The target is a Pseudomonadota integron gene cassette protein.

Target sequence: MEAEDFYKETSIKITLGHLLLAWEVLSDKFSDLQSHDSLSEEERRAIWGLADLLENSLAENGVTEKPQAEWAALISKAKEYMKTVPVDFLE

Starting minibinder sequence: QSEKTIRMIERIVREAGSKEEALERLKYALDHWRVQAEKAARKLAELGEEEELLRAYLEMLYERRLFRAEGLEEVIAELEAQ

Predicted starting complex, target first:
Amino acid sequence: MEAEDFYKETSIKITLGHLLLAWEVLSDKFSDLQSHDSLSEEERRAIWGLADLLENSLAENGVTEKPQAEWAALISKAKEYMKTVPVDFLE
Amino acid sequence: QSEKTIRMIERIVREAGSKEEALERLKYALDHWRVQAEKAARKLAELGEEEELLRAYLEMLYERRLFRAEGLEEVIAELEAQ
Repeated sequence: MEAEDFYKETSIKITLGHLLLAWEVLSDKFSDLQSHDSLSEEERRAIWGLADLLENSLAENGVTEKPQAEWAALISKAKEYMKTVPVDFLE
Repeated sequence: QSEKTIRMIERIVREAGSKEEALERLKYALDHWRVQAEKAARKLAELGEEEELLRAYLEMLYERRLFRAEGLEEVIAELEAQ
């Protein structure tokens, strides 16, 4: 792998339910880690960058255009959805 | 007024079947991004000792979430004035 290969942009597909739950976890739980000795600065930057990408995608998919009172129920539905996702995600 | 905020707003207006539906969705989105901006602000206020990297990240989140809310406020005001 050449150094310039690291700048290649890639695409991934993720279901809306997966996106929603992943964003909730990264934005709320991970950002509560004020200092995390098990993660390097570079690893933190990678995760924060991912959380930012998920946040932008979330805003573009309409889930934020609902009453705030419904948010906990929406997260609960996303958790139920994730139970149905097969262990072999690659198929 | 970021490009991402404009894109979100244009989609809501395009998808809504009426002015009333557009306003309802814009107001829900406004409430959402205000709540998220407040969460970032509270986390910033809770940083006790200097955490330079986390502070920079939270400041960026706060600013972006606030910009989304401000863009929504402007469009809501414009539509209500019509």

All structures and binding outcomes described here are computational predictions, not measurements.

The first variant carries R11K in helix 1 of the binder, where the arginine forms a salt bridge with target E65, lies against E60 and hydrogen-bonds to the backbone of A59 and E60. It ranks worse than the starting design. Lysine keeps only the side-by-side contact with E60. Positive charge alone seems insufficient, probably because arginine's longer reach and branched tip let it engage the backbone and E65 together.

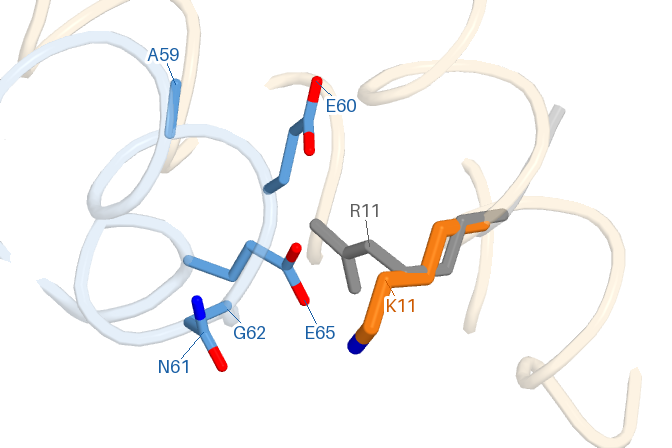
R11K beside target A59, E60 and E65, with the old side chain in gray, the new one in orange and target residues in blue. Each close-up shows one of several predicted models, with close polar atoms joined by dashes; the description keeps to bonds found in a majority of the models.

R11F replaces the same arginine with an aromatic ring. The predicted effect is strongly negative, and the binder cannot be placed reliably on the target. Phenylalanine offers neither charge nor side-chain hydrogen bonds, which likely makes it a poor match for this acidic patch.

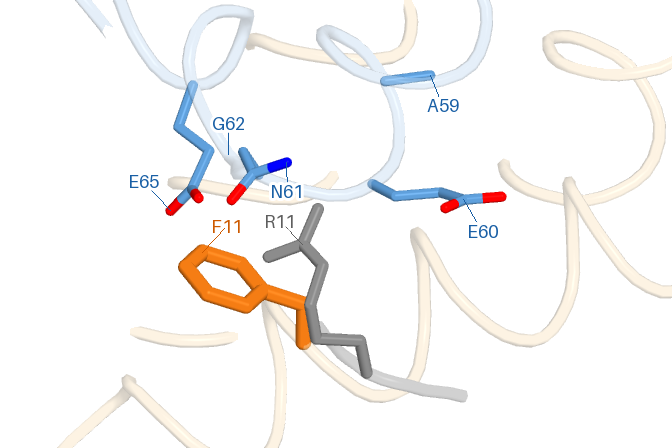
R11F with target A59, E60 and E65.

D31E lengthens an acidic side chain in binder helix 2 that only grazes target Q68. The ranking is essentially unchanged, so the starting design stays. Glutamate reaches Q68 more fully, but this contact appears to add little.

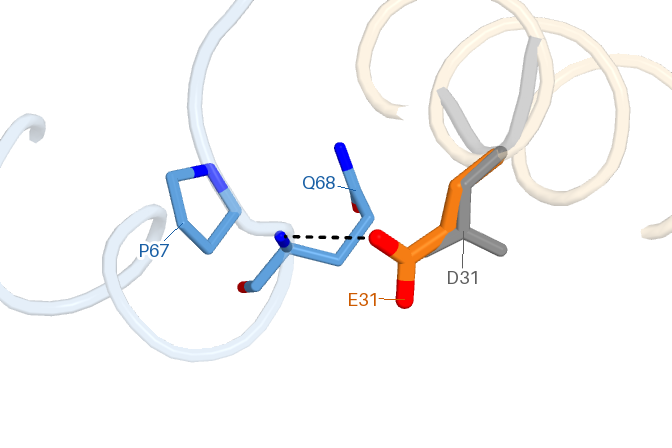
D31E with target P67 and Q68.

The next variant combines H32F and W33Y in helix 2 with E51D in the following loop. Binder H32 rests against target T64 and W71 and hydrogen-bonds to Q68, W33 lies against E55, A59 and T64, and E51 contacts Q34. The variant ranks better and becomes the best design so far, with all three changes carried forward. F32 gives up the hydrogen bond but touches target W23 as well as T64 and W71, while Y33 only brushes E55 and A59. D51 forms a salt bridge with target R44, and binder Y57 gains a hydrogen bond to target D52. Both the aromatic packing and the new polar pairs could help, but this comparison cannot apportion the gain.

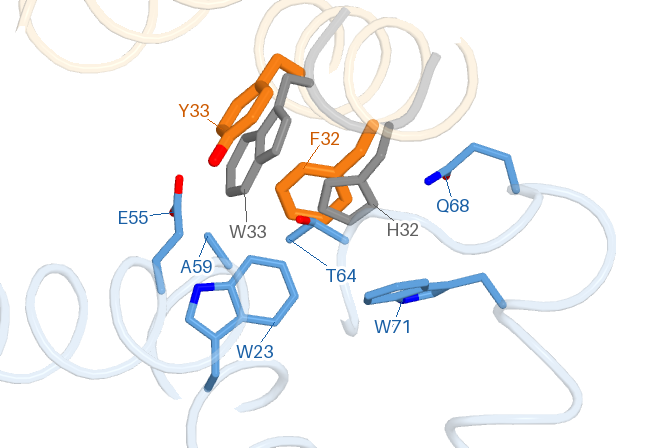
H32F and W33Y with target W23, E55, A59, T64, Q68 and W71.

Y57I alters the tyrosine in binder helix 3 that sits against target W48 and hydrogen-bonds to D52. Relative to the best design so far, the predicted effect is negative. Isoleucine contacts target R45 and W48 but cannot make the bond to D52, and binder L53 loses touch with W48. Tyrosine probably suits the site because it offers a ring to the tryptophan and a hydroxyl to the aspartate.

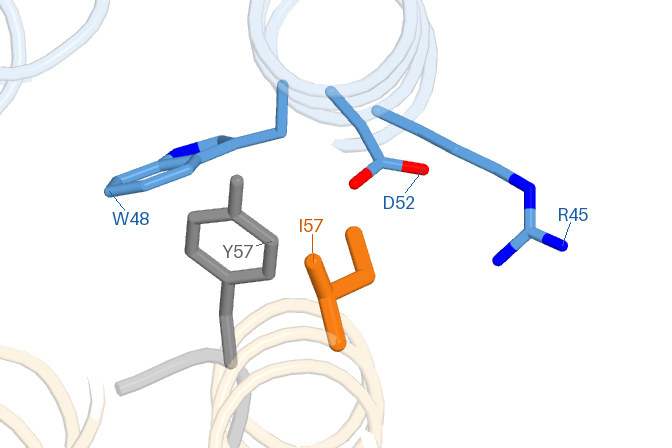
Y57I with target R45, W48 and D52.

In helix 2, K43F replaces a lysine that forms salt bridges with target D28 and D32 and hydrogen-bonds to S31 and the backbone of S27 and D28. This variant ranks far worse. The ring lies against target S31, D32 and W48 but preserves none of the polar bonds. Added packing seems a poor exchange for a positive charge among these acidic side chains and backbone oxygens.

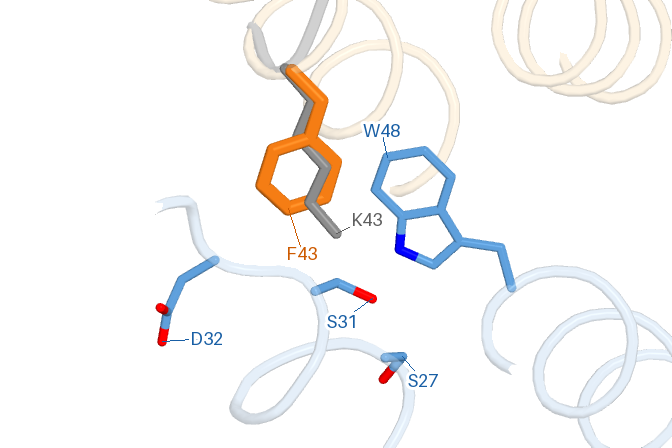
K43F with target S27, S31, D32 and W48, with the old binder overlaid on the new pose.

D51E returns the binder's loop aspartate, which pairs with target R44, to the original glutamate. The result ranks worse, indicating that aspartate is preferred here in the best design so far. Glutamate still forms the salt bridge, so that pairing does not explain the difference. The longer side chain may shift how the binder sits, since binder D31 and V35 both lose contact with target Q68.

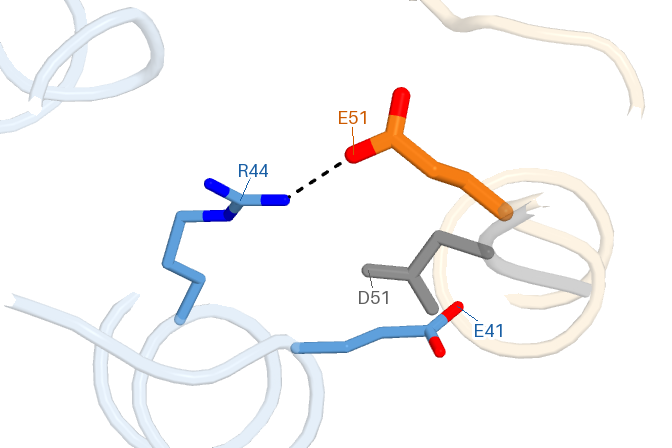
D51E with target E41 and R44, with the old binder overlaid on the new pose.

F32Y is tested together with R64Y and R65Q. Binder F32 nestles against target W23, T64 and W71, while R64 and R65 in helix 3 form salt bridges with target D52 and E55, respectively. The predicted effect is large and negative, with no dependable model of the complex. Losing both positive charges could be responsible, as could adding a hydroxyl near the tryptophans, but the changes cannot be judged separately.

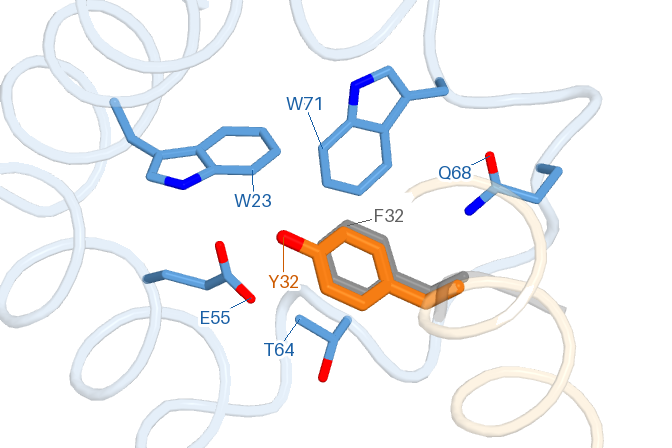
F32Y with target W23, T64 and W71, with the variant overlaid on the earlier design's pose.

D31Q removes the charge from a binder residue that now rests against target Q68. The predicted effect is neutral, and the change is not kept. Glutamine maintains the contact. Together with D31E, this suggests that neither the charge nor the exact length of this polar side chain matters much.

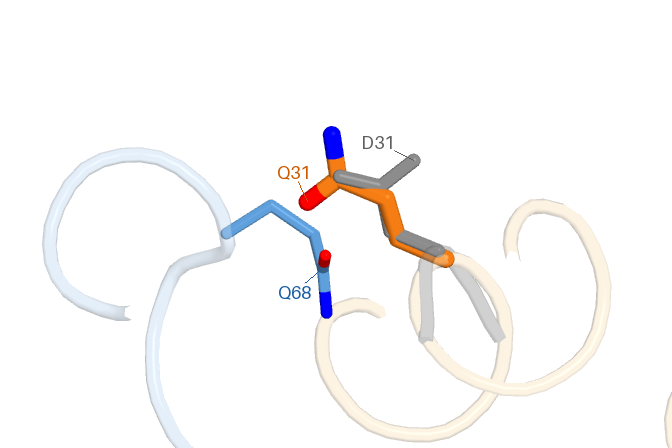
D31Q with target Q68.

Another variant joins K43R, D51L and R64L. Binder K43 bonds to target S27, D28, S31 and D32, while D51 pairs with target R44 and R64 with target D52. The combination ranks far worse, and its position on the target is uncertain. The leucines cannot form salt bridges, and arginine may fit the lysine's site differently, but no single change can be blamed.

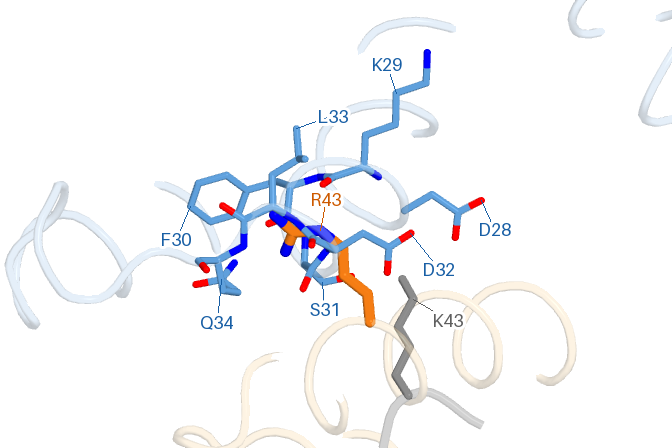
K43R with target D28, S31 and D32, with the variant overlaid on the earlier design's pose.

R25Y exchanges an arginine in binder helix 2 that lies along target E65 and forms a salt bridge with it. The variant ranks about level with the best design so far and is not adopted. Tyrosine makes only marginal contact with E65. This salt bridge appears dispensable, perhaps because binder R11 also pairs with that glutamate.

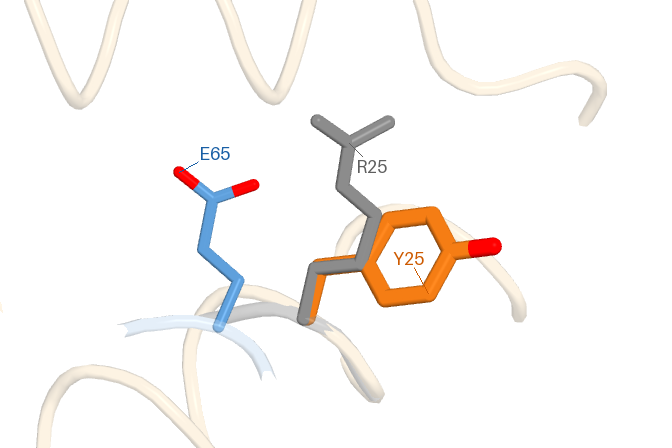
R25Y with target E65.

F32E puts an acidic residue in place of the binder ring that meets target W23, T64 and W71. The predicted effect is strongly negative, and no credible binding arrangement emerges. A carboxylate is probably costly to bury between tryptophans, particularly with target E55 nearby.

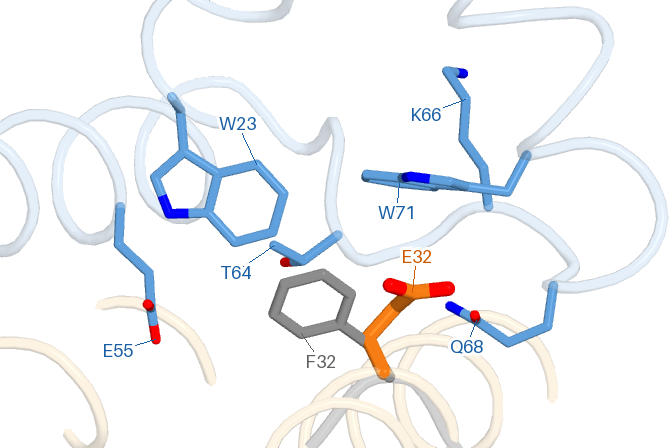
F32E with target W23, E55, T64 and W71, with the variant overlaid on the earlier design's pose.

Y28N shrinks a side chain in binder helix 2 that lies across target E65, K66 and P67, where a helix gives way to a loop. This variant ranks better, and N28 is carried forward in the new best design so far. Asparagine retains those contacts and adds a hydrogen bond to the backbone of E65, while binder F32 gains contact with target E55. A short amide likely suits the exposed backbone here better than a bulky ring does.

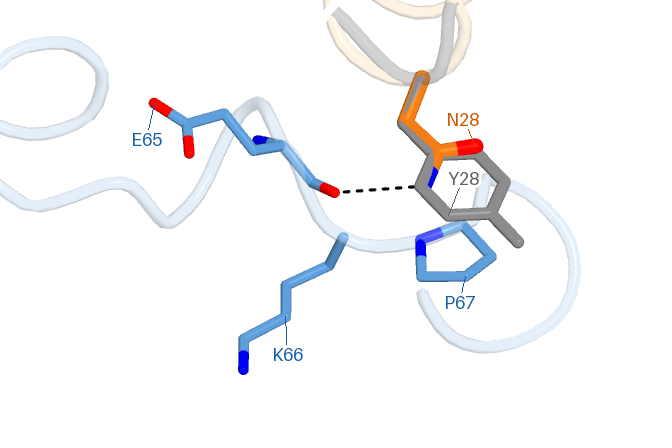
Y28N with target E65, K66 and P67.

R11D reverses the charge of the binder arginine, which in the current design bonds to the backbone of target A59 and pairs with E65. The predicted effect is negative. Aspartate makes no lasting contact with the target. As with lysine and phenylalanine, the likely cost is the loss of arginine's combined backbone bonding and salt bridge.

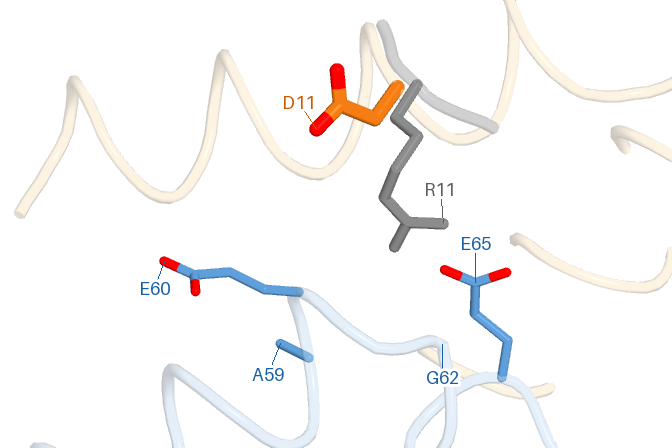
R11D with target A59, E60 and E65.

M8G in helix 1 is combined with N28M and Y33R in helix 2. Binder M8 lightly touches target A59, T64 and E65, N28 bonds to the E65 backbone, and Y33 skims E55 and A59. This variant ranks far worse. G8 makes only faint contact with target A59 and E60, M28 keeps the packing against E65, K66 and P67 without the hydrogen bond, and R33 gains a salt bridge with E55. The lost bond or glycine's tendency to loosen a helix may outweigh that gain, though the individual effects are unresolved.

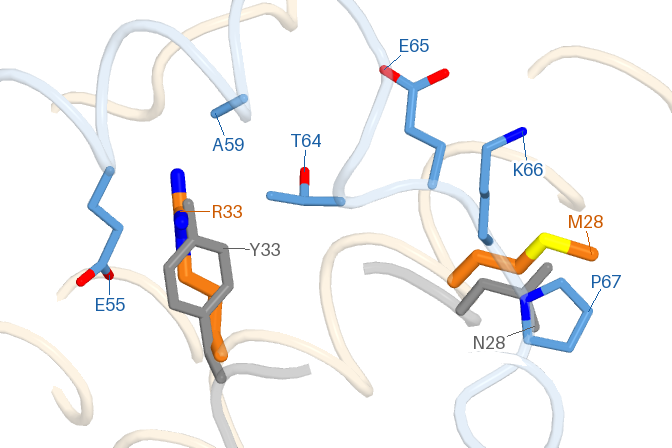
N28M and Y33R with target E55, A59, T64, E65, K66 and P67.

F32L substitutes a smaller hydrophobic side chain for the binder ring, which now touches target W23, E55, T64 and W71. The predicted effect is large and negative. Leucine still meets T64 and W71 but no longer reaches W23 or E55. Hydrophobicity alone appears inadequate, and a flat ring is probably needed to span the two tryptophans.

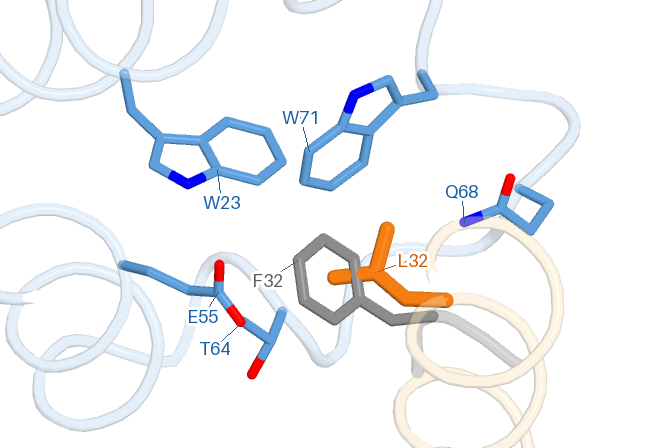
F32L with target W23, E55, T64 and W71.

K4F replaces a lysine near the start of binder helix 1 that leans against target N56. The predicted effect is positive, and the change is kept. Phenylalanine covers target A59 and E60 as well as N56. The lysine made no salt bridge, so a broad ring can plausibly add packing along this target helix at little cost.

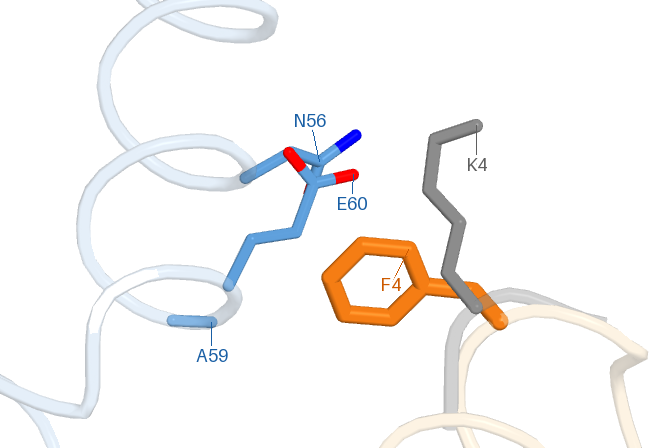
K4F with target N56, A59 and E60.

The best design overall carries K4F, Y28N, H32F, W33Y and E51D. It ranks far better than the starting design, and its interface is predicted with confidence.

Final minibinder sequence: QSEFTIRMIERIVREAGSKEEALERLKNALDFYRVQAEKAARKLAELGEEDELLRAYLEMLYERRLFRAEGLEEVIAELEAQ

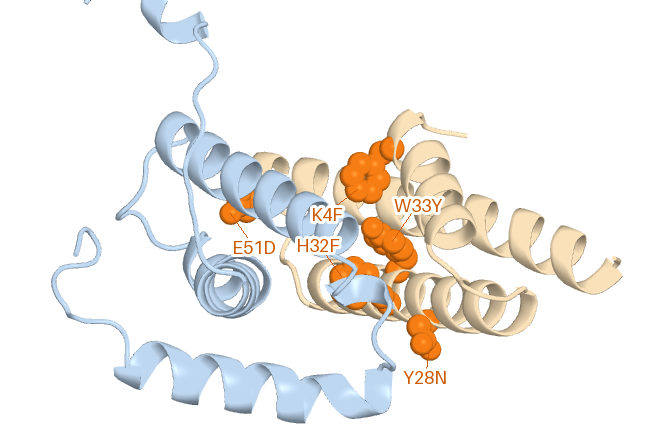
The final complex, with the target in pale blue, the binder in pale orange and side chains that differ from the start as orange spheres.

The predictions favor a binder that pairs well-fitted aromatic rings with specific polar bonds. The rings are phenylalanine at binder position 32 against target W23, T64 and W71, phenylalanine at 4 over target N56, A59 and E60, and tyrosine at 57 serving target W48 and D52, with binder L53 and L54 also against W48. The favored polar residues are arginine at 11 for target E65 and the A59 backbone, asparagine at 28 for the E65 backbone, lysine at 43 near target S31 and its acidic neighbors, and aspartate at 51 for target R44. Binder R64 and R65 retain salt bridges with target D52 and E55, although they were changed only in combinations. Positions 25 and 31 tolerate the substitutions tried. The predictions argue against leucine or glutamate at 32, phenylalanine at the basic positions 11 and 43, lysine or aspartate at 11, isoleucine at 57 and the longer acidic side chain at 51.